A binder at this site on an Alphaproteobacteria acylphosphatase faces a mixed surface. Hydrophobic side chains on a helix and its neighbouring strands lie among aspartates, whose carboxylates are costly to bury without a polar partner.

Target: MTADPLTVHVLIEGRVQGVGYRAWCAGEAEDRALAGWVRNLSSGGVEAVFSGPSDTVVDMLDVLWHGPSLARVNLVKDLEPVEPCSGAFEVRDTA

Starting nanobody: EVQLVESGGGLVQPGGSLRLSCAASGSTFNPWMMAWYRQAPGKGRELVAGILPSGTIIYADSVKGRFTISRDNAKNTLYLQMNSLRPEDTAVYYCAFSVRDPRGGLTIRYWGQGTLVTVSS

Here is the predicted structure of the unmutated complex.
């Protein structure tokens, strides 16, 4: 039985740019078969969207705190809802 | 160390109601995400309802309109009001709190021991 779909839009803050966070995040999302995207923000944080089974998306939110070894995450917070994503998880250009 | 204790489970007839509670014991903490899960015999654990960091509430489609998640921050307690119960809701219900470790920036998810809900004639 497939869990209900969920899409979450998140902001991640801390030492999360220049440390491989986007690539790490994309890898974790791909391993979980999640759709969505991740990008740096010119303001210094990381923005992401995850779409997939609700259990998997919720687990991904906990994972976001870990990051690659050089990262230090200070905040993970959901933002205003966005449209669900489909297809492969992608890394997008800085916004 | 945080311990989560669920209560409020029991045997109820179809159409009945139960209110589950999940109390945190030990030192004061500030969970960043809270949820109820359930596991029926022979099945995997599934998300029932959750409160996201912004306060956004999510529900499994199977319980929308029947279950209500809420919290009392002063008591560090999470609730699940379950109305219009069906036999398919029979499961062990677990609460889960995600807590940031203030020393390492990591997240630890704590689980309660579970409380059994049986919906049967």
């Amino acid at each position: 039985m497939t869990a209900d779909p969920l899409t979450v839009h998140v902001l991640i803050e801390g030492r999360v740019q220049g440390v491989g966070y986007r690539a790490w995040c994309a890898g974790e999302a791909e391993d979980r078969a999640l759709a969505g995207w991740v990008r740096n923000l010119s303001s210094g944080g990381v923005e992401a969207v995850f779409s997939g089974p609700s259990d998997t998306v919720v687990d991904m939110l906990d994972v976001l705190w870990h990051g690659p070894s050089l990262a230090r995450v200070n905040l993970v917070k959901d933002l205003e809802p966005v449209e669900p994503c489909s297809g492969a998880f992608e890394v997008r250009d800085t916004a | 160390e945080v311990q989560l204790v669920e209560s409020g489970g029991g045997l109820v007839q179809p159409g009945g109601s139960l209110r589950l509670s999940c109390a945190a014991s030990g030192s004061t903490f500030n969970p960043w995400m809270m949820a109820w899960y359930r596991q029926a015999p022979g099945k995997g654990r599934e998300l029932v309802a959750g409160i996201l960091p912004s306060g956004t509430i999510i529900y499994a489609d199977s319980v929308k309109g029947r279950f209500t998640i809420s919290r009392d921050n002063a008591k560090n307690t999470l609730y699940l009001q379950m109305n219009s119960l069906r036999p398919e809701d029979t499961a062990v219900y677990y609460c889960a709190f995600s807590v940031r470790d203030p020393r390492g920036g990591l997240t630890i998810r704590y689980w309660g021991q579970g409380t059994l809900v049986t919906v049967s004639s």

Residues are numbered sequentially along each chain, not by an antibody scheme. All structures and changes in binding were predicted, and none was measured. Each mutant was built on and compared with the baseline, the best design up to that point.

At the start, the binder's CDR1 and CDR3 met the target's helix around D62 and W65, and its CDR2 met the strand carrying the target's D78. In the framework, binder L47 lay against target S54 and D55, and binder D61 made a backbone hydrogen bond to target D4 despite their like charges.

## Mutant 1

P31V, M33Y and S98K made the nanobody much less likely to bind, by the model, and left no reliable pose. Binder M33 had rested on the target's V58 and L61, and binder S98 had hydrogen-bonded to the target's D62. Both replacements were bulkier and may have crowded the helix. Binder P31 had made no lasting contact.

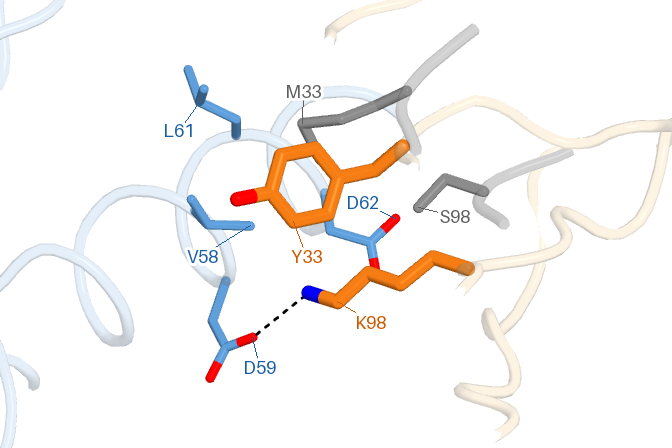
M33Y and S98K near target V58, L61 and D62, with old side chains gray, new ones orange and target residues blue. Only one of the repeated predictions is pictured each time, with dashes for its possible hydrogen bonds; the text counts only contacts that most of the models share.

## Mutant 2

With P53V, I58L and T107D, predicted binding became far less likely. Binder T107 had both packed against and hydrogen-bonded to the target's W65, and aspartate brought a negative charge to an already acidic helix. The CDR2 edits altered a glancing contact with the target's strand and packing on its L6. No dependable complex emerged to distinguish these effects.

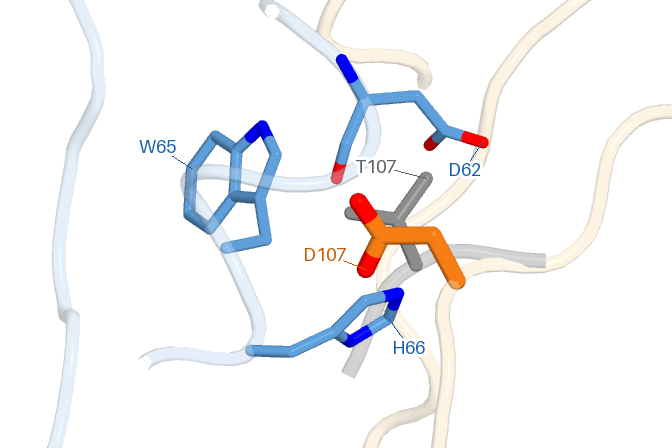
T107D beside target D62, W65 and H66.

## Mutant 3

L52P, G104K and L106V left the design much less likely to bind in the model, which could not place it with confidence. Binder L52 had leaned on the target's D78, and proline may have distorted CDR2. In the binder's CDR3, valine shortened the side chain touching target H66, while lysine replaced a flexible glycine that had no stable contact.

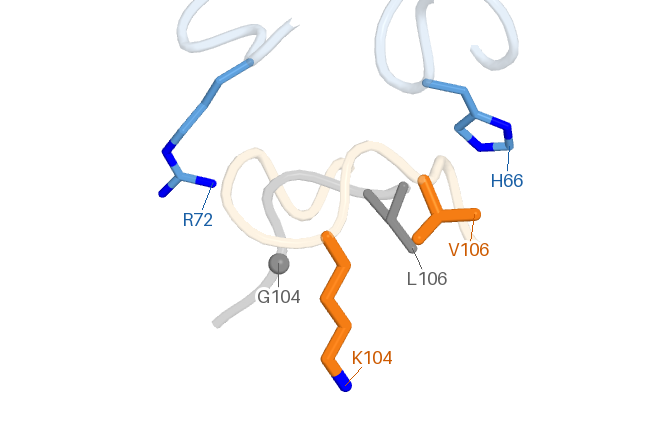
L106V and G104K near target H66 and R72, with the mutant laid onto the baseline pose.

## Mutant 4

The model rated L52W, S98N and L106F far less likely to bind. All three enlarged binder side chains that were already in contact, with the target's D78, D62 and H66 respectively. Asparagine could still donate a hydrogen bond, but at a different reach from serine. Crowding was a plausible cause, though the pose was too uncertain to show it.

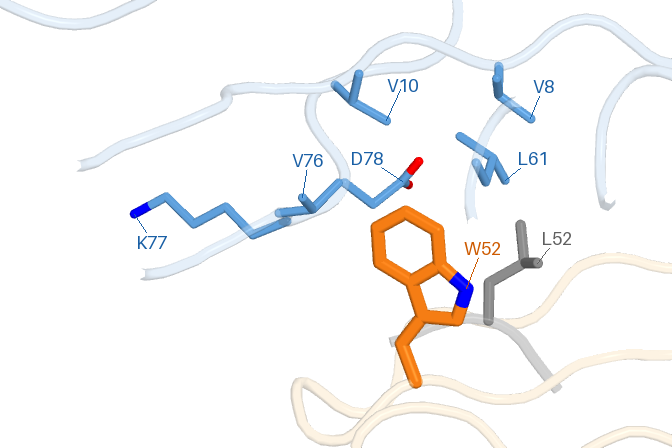
L52W among target V8, L61, V76 and D78.

## Mutant 5

L52M, S54H and T107F sharply lowered the predicted likelihood of binding, and no trustworthy pose was found. Binder S54 had hydrogen-bonded to the target's D78 through both backbone and side chain, a compact arrangement that histidine might not reproduce. Methionine changed the packing beside it, and phenylalanine removed the hydroxyl that binder T107 had offered to target W65.

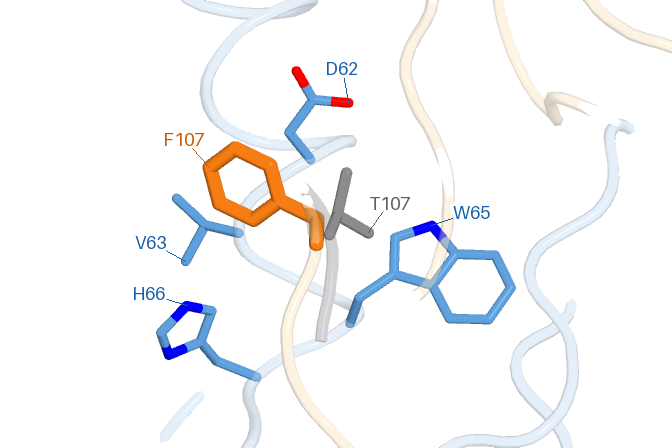
T107F near target D62, W65 and H66.

## Mutant 6

Carrying W32Y, T107V and R109I, the nanobody was computed to be much less likely to bind, with no settled position. Binder W32 had covered the target's L61, D62, W65 and V76, and tyrosine offered a smaller ring. The other edits removed polar groups, the binder's T107 hydroxyl and the R109 charge that had formed salt bridges with target D59 and D62.

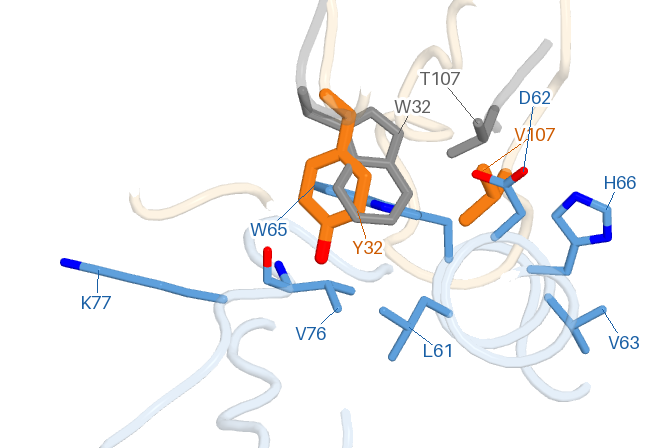
W32Y and T107V near target L61, D62, W65 and H66, with the mutant overlaid on the baseline pose.

## Mutant 7

I58V, R100Y and R109T made binding far less likely, by the model. Binder R100 had lain against the target's W65 and N74 while hydrogen-bonding to the backbone of V73 and N74. Losing it along with binder R109 may have released CDR3 from both helix and strand. Valine also trimmed the contact with target L6, but the pose was too doubtful to assess that.

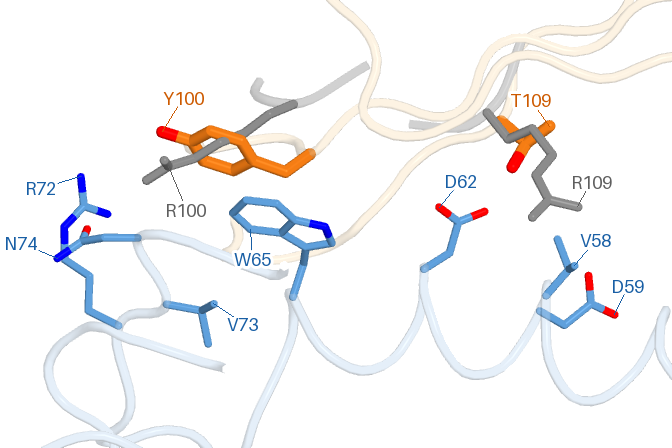
R100Y and R109T near target D59, D62, W65 and V73, with the mutant placed on the baseline pose.

## Mutant 8

W32Y, S98K and G105R gave a design much less likely to bind, according to the model, and no convincing complex. Lysine suited the charge of target D62 but was far longer than the serine that had bonded to it. Binder G105 had only brushed target W65 and V73. With the aromatic at binder position 32 also changed, no single cause could be assigned.

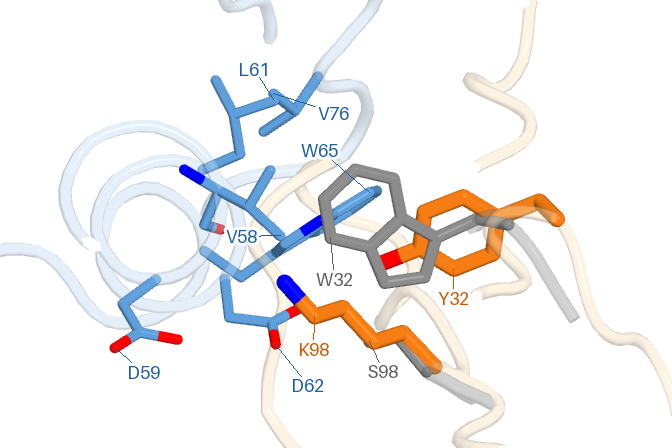
W32Y and S98K near target L61, D62 and W65, with the mutant superposed on the baseline pose.

## Mutant 9

For S54N, T56Y and G105L, binding was predicted to be far less likely, and the docking was unresolved. Binder S54 and T56 had both hydrogen-bonded to the target's D78. Their replacements kept donor groups but held them farther from the backbone, which may have spoiled the fit. Leucine added bulk at the lightly contacting binder position 105.

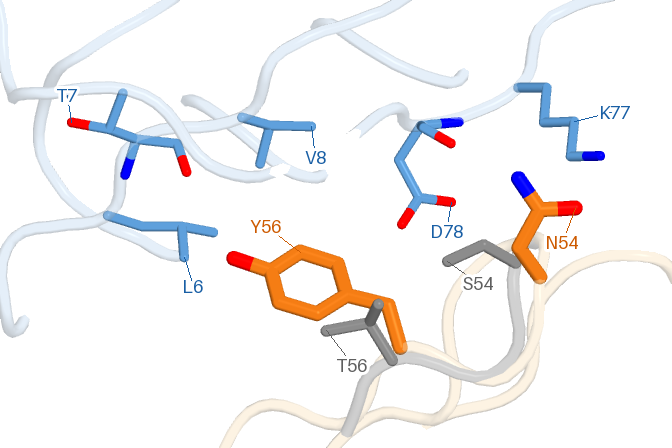
T56Y and S54N near target L6, K77 and D78, with the mutant laid onto the baseline pose.

## Mutant 10

I57T, R100Y and R109P were much less likely to bind as a set, by the model, which found no credible orientation. Binder I57 had no persistent target contact. The binder again lost both arginines that had reached the target's V73 backbone and D59/D62 pair, and proline may also have bent CDR3.

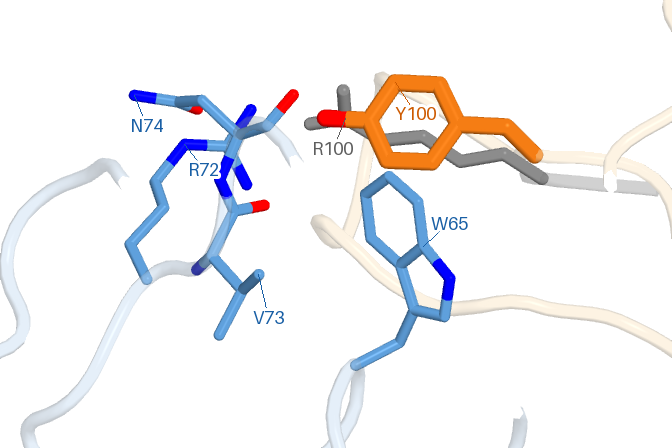
R100Y near target W65, V73 and N74, with the mutant overlaid on the baseline pose.

## Mutant 11

After P53K, T56K and R109N, the modelled likelihood of binding fell steeply and the pose became uncertain. Two lysines entered the binder's CDR2 near target D78, one replacing a hydrogen-bonding threonine. Neutral asparagine could not replace the salt bridges to target D59 and D62, and positive charge added elsewhere apparently did not compensate.

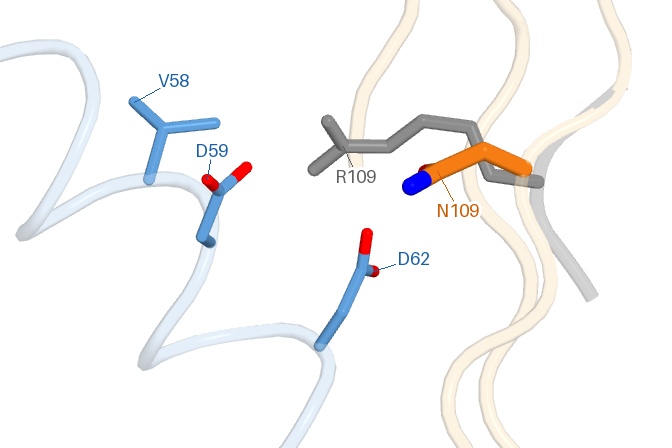
R109N near target V58, D59 and D62, with the mutant placed on the baseline pose.

## Mutant 12

T56R, S98R and R100E made the design less likely to bind, by the model. Binder R98 formed a salt bridge with target D62, replacing serine's hydrogen bond. However, binder R56 only grazed the target and lost the bond to D78. Binder E100 still packed on target W65 but gave up the bonds to the V73 and N74 backbone, as expected of a carboxylate that cannot donate to carbonyls. These losses seemed to outweigh the new ion pair.

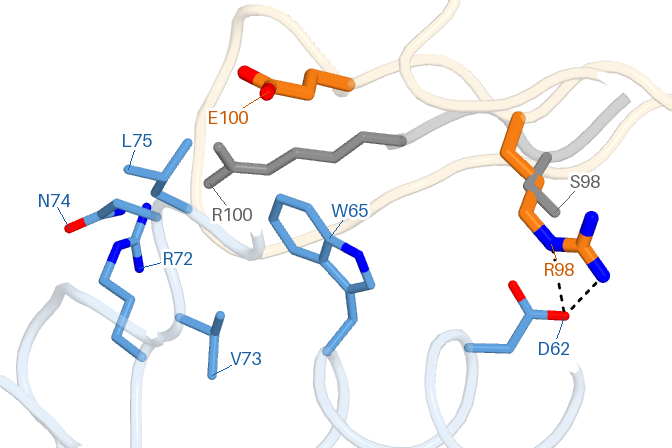
R100E and S98R near target D62, W65, V73 and N74.

## Mutant 13

The combination of W32Y, M33F and T56S was predicted to be far less likely to bind and could not be placed reliably. Serine kept a hydroxyl that might have reached target D78. Phenylalanine, like tyrosine earlier, put a rigid ring where the binder's flexible M33 had fitted against target V58 and L61. That may have mattered, but the neighbouring tryptophan changed too.

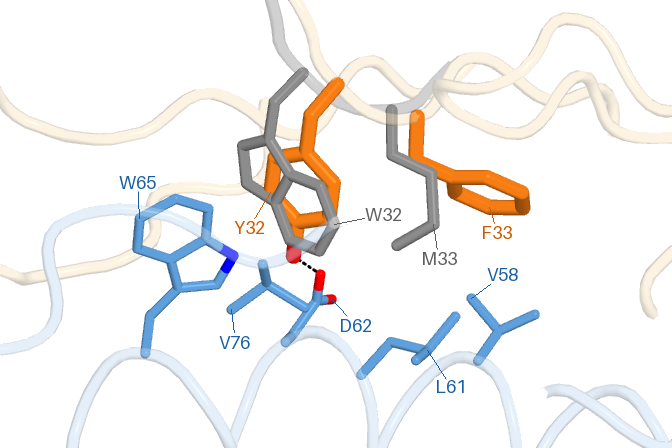
W32Y and M33F near target V58, L61, D62 and W65.

## Mutant 14

L52P, S54N and R109K left binding much less likely in the model, without a well-defined complex. Lysine preserved the charge facing target D59 and D62 but lacked the broad guanidinium group that lets arginine span two carboxylates. This was no clean test of lysine, since both CDR2 edits also altered contacts with target D78.

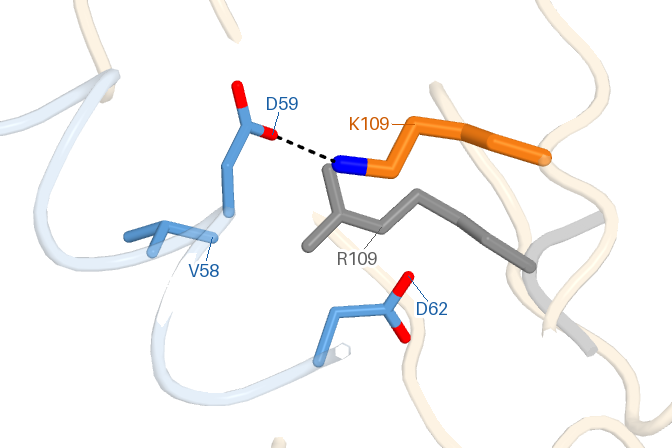
R109K near target V58, D59 and D62.

## Mutant 15

By the model, L52G, G105L and R109Y made a nanobody far less likely to bind. Glycine deleted the side chain resting on target D78, tyrosine removed the charge paired with target D59 and D62, and leucine filled out a peripheral CDR3 position. Contacts at two separate patches were probably weakened, though no firm pose confirmed this.

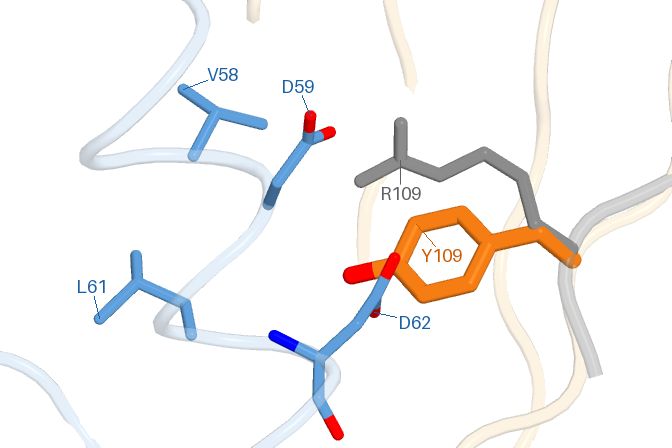
R109Y near target V58, D59 and D62, with the mutant superposed on the baseline pose.

## Mutant 16

W32Y, I58V and R103S made the design more likely to bind, by the model, and all three entered the baseline. Binder Y32 gave up some of tryptophan's packing but stayed on target W65 and gained a hydrogen bond to D62. A ring tipped with a hydroxyl plausibly suited this boundary between aromatic and acidic surface.

Binder V58 only skimmed target L6, binder position 103 had no regular contact before or after, and binder T107 gained a hydrogen bond to target H66. No edit could be credited alone. W32Y and I58V had appeared in mutants predicted to bind poorly, perhaps because of the edits accompanying them.

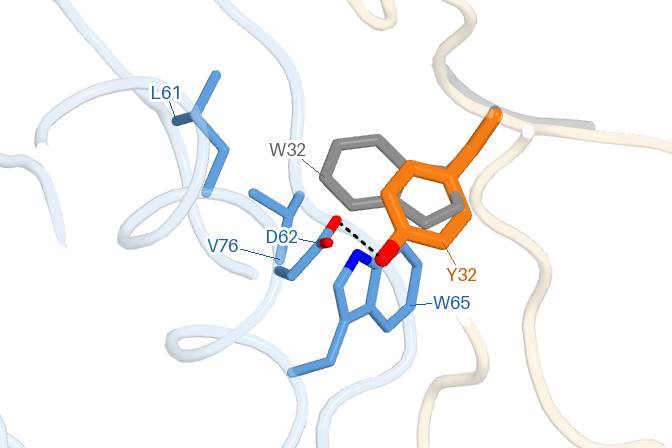
W32Y near target L61, D62, W65 and V76.

## Mutant 17

With V99A, G105R and L106E, the model again judged binding more likely, and these edits were carried forward too. Binder L106 had by then only brushed target H66, whereas E106 hydrogen-bonded to it. A carboxylate can accept a bond from histidine, which the valine and phenylalanine tried earlier could not.

Binder R105 touched target W65, H66 and R72 only lightly, and binder position 99 stayed without a steady contact, so the contacts did not explain their contribution. Binder S54 also gained a bond to the backbone of target D78.

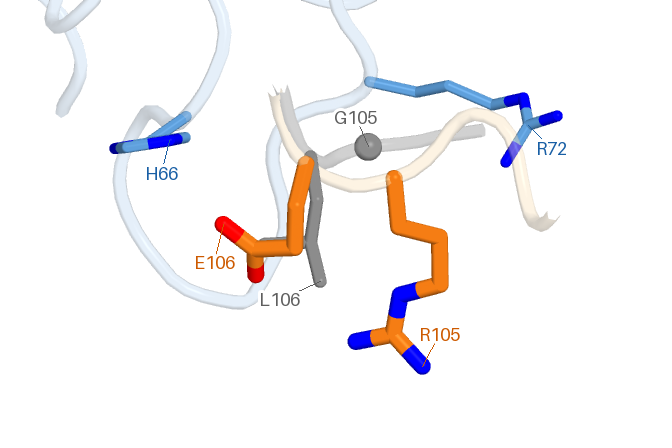
G105R and L106E near target H66 and R72.

## Mutant 18

P53D, S98K and R100Y made the nanobody much less likely to bind, by the model. It adopted a different pose, in which binder K98 had left target D62 for salt bridges with E28 and D31, close to the like-charged target R32. Binder Y100 packed on target H66 instead of holding W65 and the V73 backbone. Binder D53 lost proline's light contacts, possibly repelled by target D78. The new salt bridges thus came at the expense of the original arrangement.

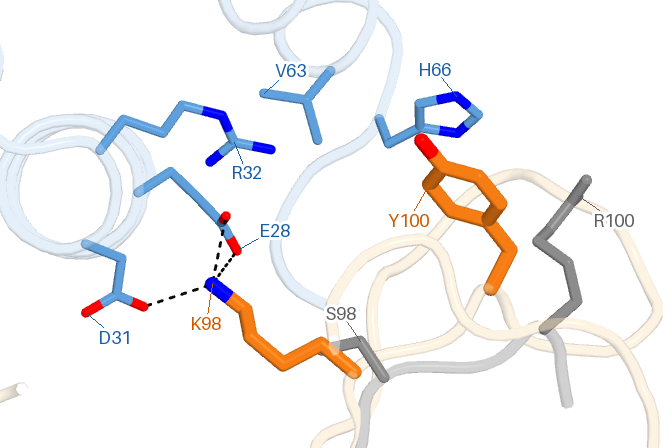
S98K and R100Y near target E28, D31, R32 and H66, with the baseline binder laid onto the new pose.

## Mutant 19

Y32D, R100M and R109S were predicted to make binding far less likely, and no secure pose remained. Aspartate replaced the ring on target W65 with a negative charge beside D62. Methionine could not hydrogen-bond to the target's V73 backbone, and serine could not form salt bridges with its D59 and D62. Any of these changes may have contributed.

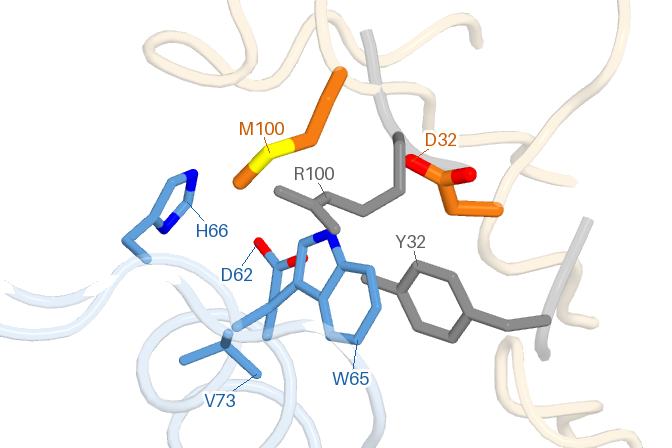
R100M and Y32D near target D62, W65, H66 and V73.

## The final design

The best design was mutant 17, which carried W32Y, I58V, V99A, R103S, G105R and L106E. It had a confidently modelled interface and was predicted to be far more likely to bind than the starting nanobody.

Final sequence: EVQLVESGGGLVQPGGSLRLSCAASGSTFNPYMMAWYRQAPGKGRELVAGILPSGTIVYADSVKGRFTISRDNAKNTLYLQMNSLRPEDTAVYYCAFSARDPSGRETIRYWGQGTLVTVSS

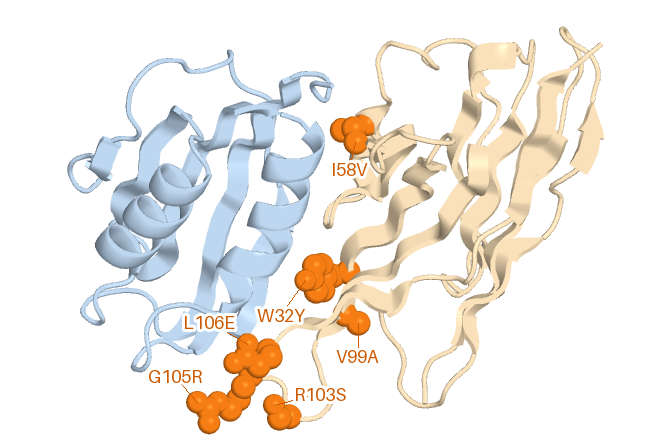
The final complex, with the target pale blue, the binder pale orange and side chains that differ from the start as orange spheres.

## What the target wants

The predictions favored short donors and well-placed arginines against the target's aspartates. Binder R109 bridged target D59 and D62, with binder S98 and Y32 also bonding to D62. At target D78, they favored the small hydroxyls of binder S54 and T56, with L52 packed alongside.

Target W65 was best served by binder Y32, T107 and R100, the last also bonding to the target's V73 backbone. For nonpolar packing, the predictions favored the binder's flexible M33 on target V58 and L61, and its V58 on target L6. Beside target H66, they favored the acceptor E106 at the binder's CDR3 edge.

They disfavored mutants that replaced binder R100, R109 or L52, enlarged the binder's S54, T56 or S98, or put a ring at its position 33. Acids at binder positions 32, 53 and 107 also accompanied poor predictions, and extra positive charge was no substitute for fit. Because every mutant combined three edits, these preferences were inferred from patterns, and none was isolated.